# Mutating a nanobody against a PqqD family protein

The target was a PqqD family protein from Chloroflexota, possibly a single domain of it. Its site combined an exposed strand with neighbouring helices bearing hydrophobic and charged side chains.

Target sequence: MNDIDLRRPVHHSSTASRVFGSDAVVISPAENMVRMLNPVGSRIWQLANGTNSLEDIAVILTQEFEVELPHARQSVAGFVEDLVERDLLEWSES

Starting nanobody: QVQLVESGGGLVQPGRSLRLSCAASGYTFDGSTWAWYRQAPGKQRELVASILEKIYIAYADSVKGRFTISRDNGKNTVYLQMNSLKPEDTAVYYCNVGRNKYWGQGTQVTVSS

All structures and binding effects here are computed predictions, and none should be taken as a laboratory result. Numbering runs sequentially along each chain, without an antibody scheme. Mutations always refer to the nanobody, and each mutant was built on the incumbent, the best design up to that point.

## CDR2 and the target strand

Y56V, in CDR2, scored above the starting design. The tyrosine had rested against target R35, L37 and F79 and hydrogen-bonded to D82. Valine gave up that bond but kept the nonpolar contacts, suggesting that a compact hydrophobic side chain sufficed here. The contacts did not explain why it did better. This mutant became the incumbent.

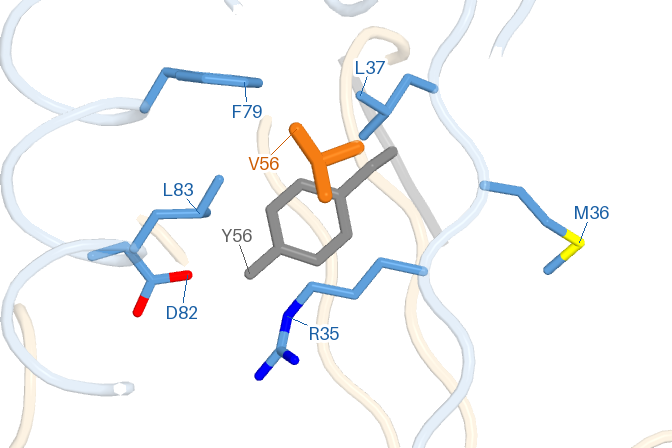
Y56V among target R35, L37, F79 and D82, with the old side chain gray, the new one orange and target residues blue. Throughout, dashed lines are the polar contacts of just the one model drawn; the discussion ignores those that don't recur across predictions.

T33N+A58W+Y59Q scored far below the incumbent, and could not be placed reliably on the target. In CDR2, A58 had touched target R35, while Y59 paired with the backbone of V34 and leaned on M36. T33, in CDR1, had only grazed target G78 and D82. Tryptophan may have crowded the paired strands, though no mutation was isolated.

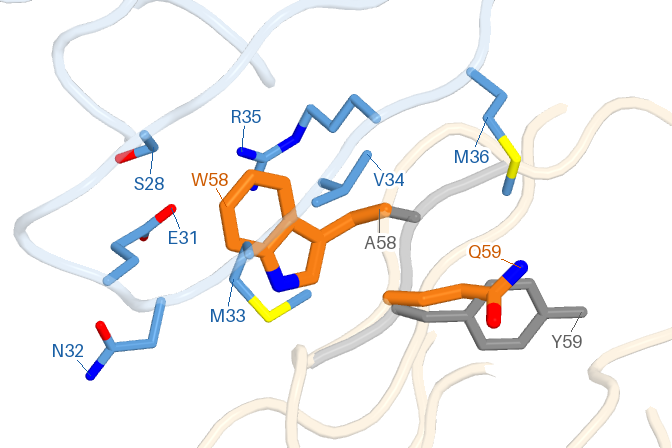
A58W and Y59Q near target V34, R35 and M36, laid onto the earlier design's pose.

G31V+L52K+I55L was expected to hurt badly, and left the binding mode uncertain. In CDR1, G31 had brushed target Q74 and G78. In CDR2, L52 had covered target G78 and F79, and I55 had met N38, V40 and F79. A lysine charge against that largely nonpolar surface was one plausible cost.

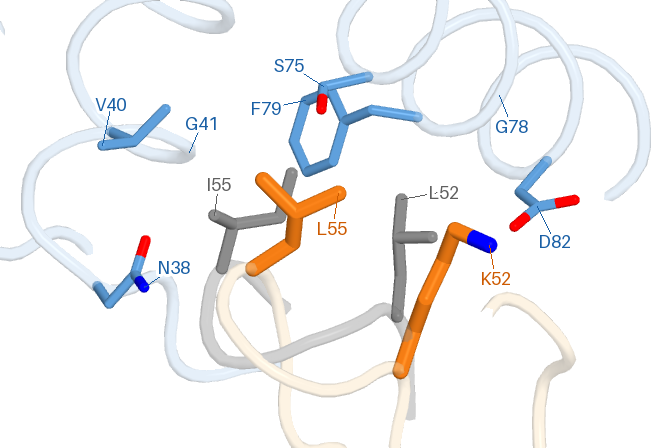
I55L and L52K near target N38, V40, G78 and F79.

## The loops along the target helix

E53L+R99L+N100G also fell far below the incumbent, with no dependable placement. E53, in CDR2, had hydrogen-bonded to target S75. In CDR3, R99 had formed salt bridges with target E81 and E85, and N100 had hydrogen-bonded to E85. None of the replacement side chains could make such polar bonds.

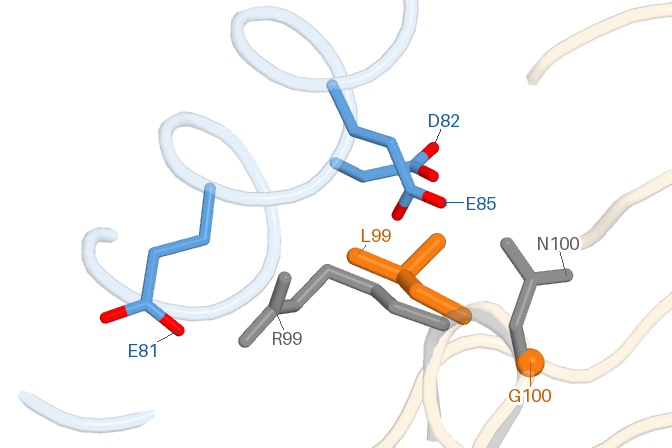
R99L and N100G near target E81, D82 and E85, laid onto the earlier design's pose.

D30L+I57V+R99K was expected to hurt greatly, and its position on the target was unresolved. D30 in CDR1 and I57 in CDR2 had made backbone hydrogen bonds to target Q74 and M36, respectively, while R99 had faced the acidic helix. Lysine kept the charge and valine the branching, so the old contacts offered no clear explanation.

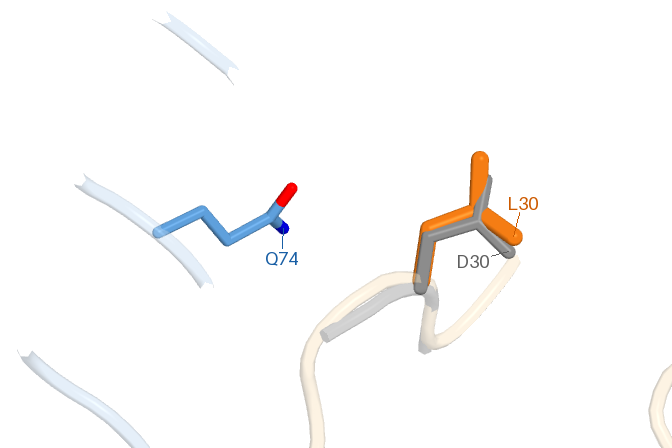
D30L beside target Q74, laid onto the earlier design's pose.

G31E+L52M+Y59H scored far below the incumbent and gave no trustworthy complex. Methionine preserved the hydrophobic character facing target F79, but glutamate added charge where glycine had skimmed target Q74 and G78, and histidine offered target M36 a smaller, more polar ring. Their separate effects remained unknown.

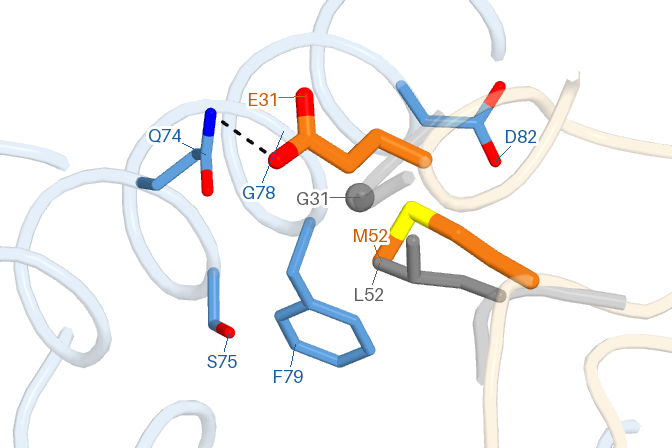
L52M and G31E near target Q74, G78 and F79.

## The edges of the paired strands

G31N+I57F+Y59W was likewise expected to hurt severely, with the docking left in doubt. I57 and Y59 had paired with the backbones of target M36 and V34. Larger aromatics could in principle keep those bonds, but may have fitted poorly alongside them. Asparagine also removed glycine's flexibility near target Q74.

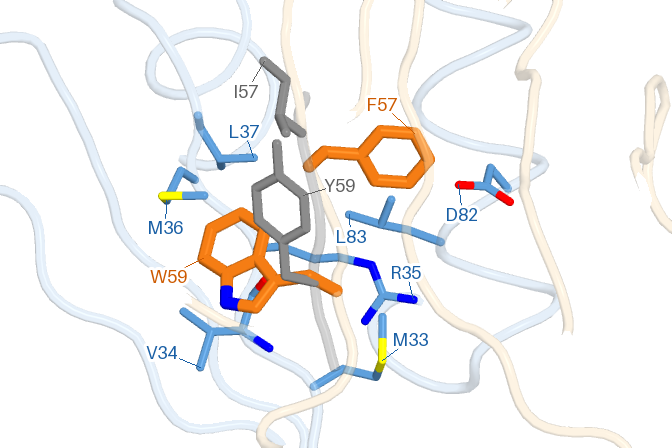
I57F and Y59W along target V34, R35 and M36, laid onto the earlier design's pose.

T33P+K54D+N100K scored above the incumbent and replaced it. Proline settled against target D82, which threonine had only grazed. In CDR2, D54 kept the backbone bond to target N38 and added another, as suits a carboxylate beside an amide. K100 lost the bond to target E85 and sat near the like-charged R86, an apparent drawback.

Elsewhere, nanobody F29 reached target Q74 as D30 lost its bond there, E53 bonded to target H71, and R99 bonded to the backbone of target G78. No single mutation could claim the gain.

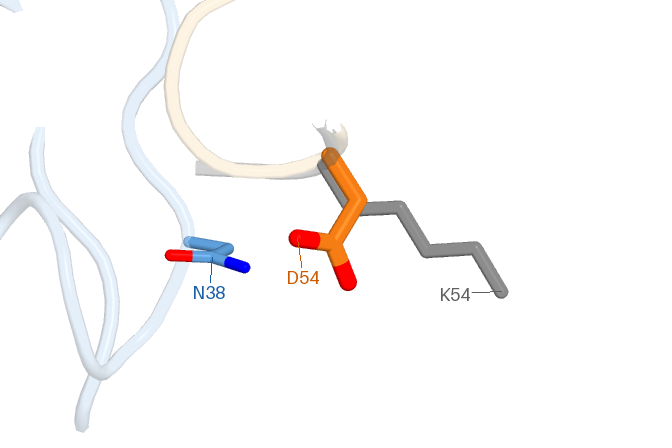
K54D beside target N38.

I55V+Y59E+K100H landed far below the new incumbent and yielded no credible arrangement. Valine shortened the side chain that had reached target V40 and F79, and glutamate put a charge on the strand paired with target V34. Histidine should have eased repulsion from target R86, but any such benefit was not enough.

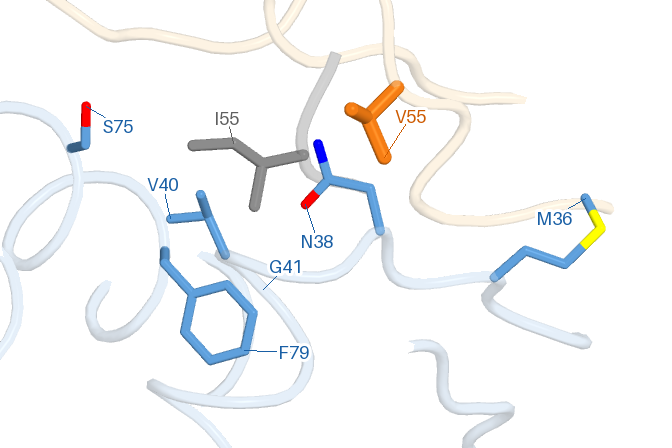
I55V near target N38, V40 and F79, laid onto the earlier design's pose.

L52G+D54N+I57N was expected to hurt substantially, although a complex could be modelled. Glycine lost leucine's contact with target F79. N54 bonded to target N38 and spread over V40, G41 and F79, while N57 kept the backbone pairing with target M36 but stopped nestling against it.

Nanobody I55 gained target R35 and L83, whereas F29, P33 and E53 lost their contacts with target Q74, D82 and H71, respectively. The loops appeared to have shifted, and the new contacts apparently did not compensate.

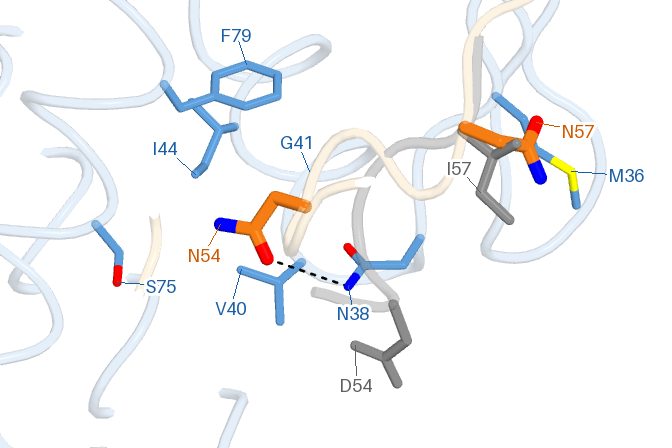
D54N and I57N near target M36, N38, V40 and F79, with the old binder laid onto the new pose.

## Around target S75, G78 and F79

G31S+E53R+R99L scored far below the incumbent, with no reliable orientation. Serine was a small change beside target Q74 and G78. Arginine, however, reversed the charge that had bonded to target H71 and S75, and leucine could make neither the salt bridge to target E81 nor the side-chain bond to G78.

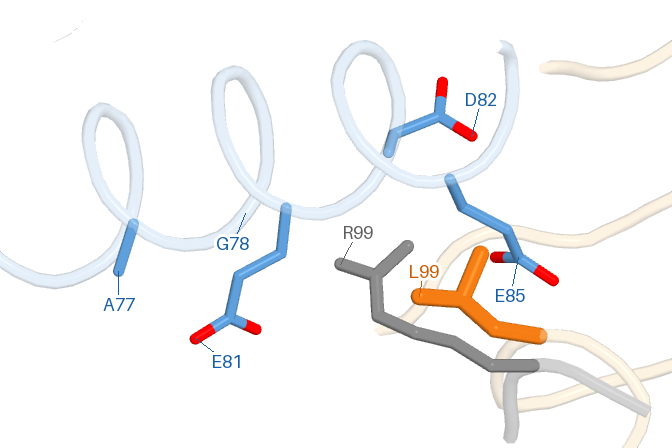
R99L near target G78 and E81, laid onto the earlier design's pose.

F29Y+E53P+D54S was expected to hurt, though less drastically. In CDR1, Y29 exchanged close contact with target Q74 for a backbone hydrogen bond. Proline lost glutamate's bonds to target H71 and S75, and serine kept only the backbone bond to N38. Nanobody I55 gained target S75, but I57 loosened against M36 and R99 lost its bond to G78. A thinner polar network may have contributed.

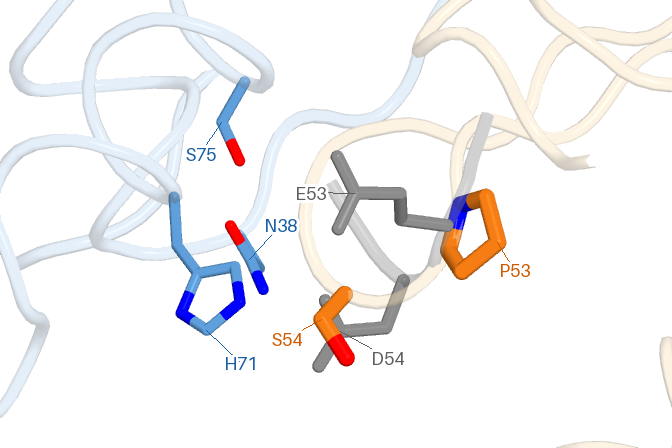
D54S and E53P near target N38, H71 and S75.

L52N+D54E+I57V came in far below the incumbent. Asparagine only skimmed target G78 and F79, while E54 and V57 retained just their backbone bonds to target N38 and M36. Nanobody F29 gained a backbone bond to target Q74, and R99 lost its bond to G78. Backbone pairing alone seemed insufficient once side-chain contact thinned.

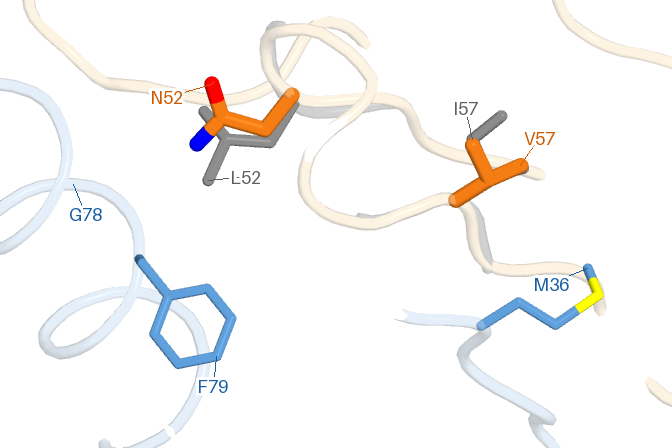
I57V and L52N near target M36, G78 and F79.

G31S+V56L+R99M was expected to hurt heavily, and no convincing complex emerged. Leucine changed the shape that had fitted target R35, L37 and F79, methionine removed the charge facing E81, and serine again replaced the glycine near Q74. Size alone was an unlikely problem at 56, which had earlier accommodated tyrosine.

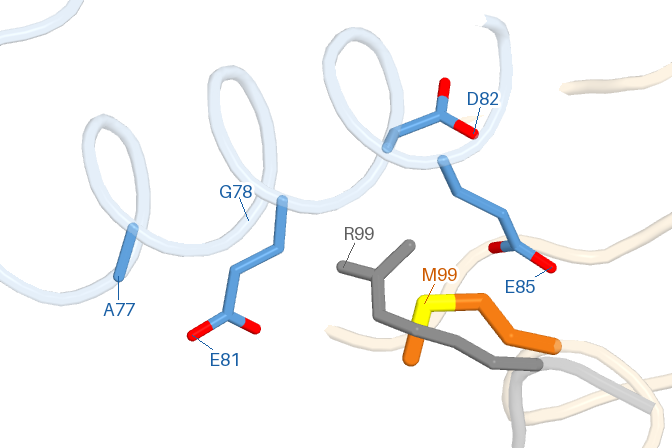
R99M near target G78 and E81, laid onto the earlier design's pose.

E53S+R99Y+K100H scored far below the incumbent, its placement again uncertain. Serine shortened the side chain that had reached target H71 and S75. The other mutations stripped most of CDR3's positive charge, which probably eased repulsion from target R86 but ruled out the salt bridge to E81.

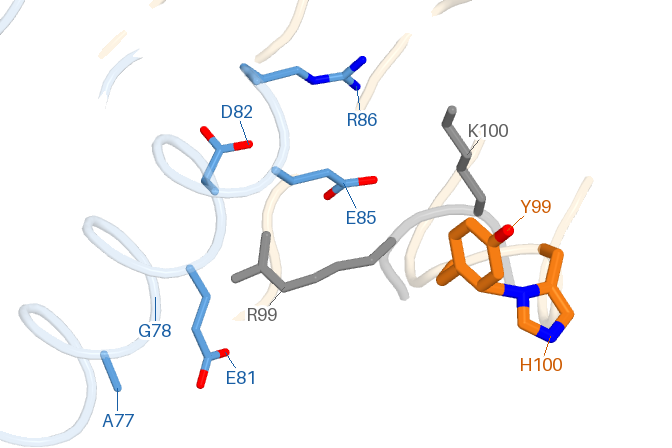
R99Y and K100H near target E81, E85 and R86, laid onto the earlier design's pose.

G31F+L52Y+V56Y scored above the incumbent and took its place. F31 lay across target H71, Q74 and S75, a surface glycine had hardly reached. Y52 covered target G78 and F79 and hydrogen-bonded to the backbone at S75 and F79. The restored Y56 kept target R35, L37 and F79, added L83 and recovered its bond to D82.

Nanobody F29 lost target Q74, and E53 lost its bonds to H71 and S75, so those contacts were dispensable here. Broad aromatic coverage plausibly outweighed them, though the credit could not be divided. Since valine had earlier beaten tyrosine at 56, that reversion may have depended on its neighbours or simply been carried along.

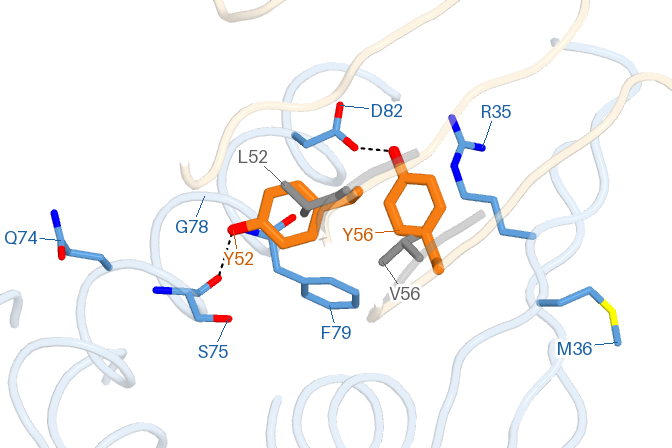
V56Y and L52Y near target R35, S75, G78, F79 and D82.

## What this target wants

The best design overall carried G31F+T33P+L52Y+K54D+N100K. It scored far above the start, with a confidently predicted interface.

Final nanobody: QVQLVESGGGLVQPGRSLRLSCAASGYTFDFSPWAWYRQAPGKQRELVASIYEDIYIAYADSVKGRFTISRDNGKNTVYLQMNSLKPEDTAVYYCNVGRKKYWGQGTQVTVSS

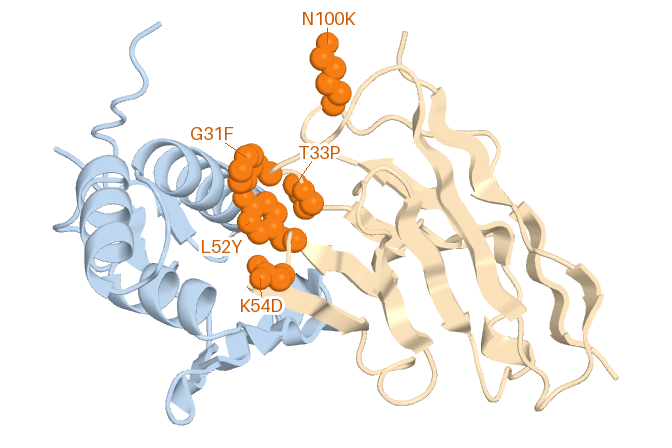
The final complex, with the target pale blue, the nanobody pale orange and side chains that differ from the start as orange spheres.

The predictions favored a backbone-paired strand, with nanobody I55, I57, Y59 and D61 bonded to target N38, M36, V34 and N32. Nonpolar side chains backed it: I55 against target V40 and F79, valine or tyrosine at 56 against L37 and F79, and a small A58 beside R35. Framework L47 and Y37 met target M33 and R86.

Along the helix, they favored phenylalanine at nanobody position 31 and a hydrogen-bonding tyrosine at 52, together with proline at 33 against target D82 and aspartate at 54 near N38.

The models argued against small or charged residues at 52 and against disturbing nanobody positions 55 and 57 to 59. Every mutant replacing E53 or R99 also lost, although neither was among the final design's main contacts. All those losses involved several mutations at once, so they identified risky combinations without establishing any one residue's cost.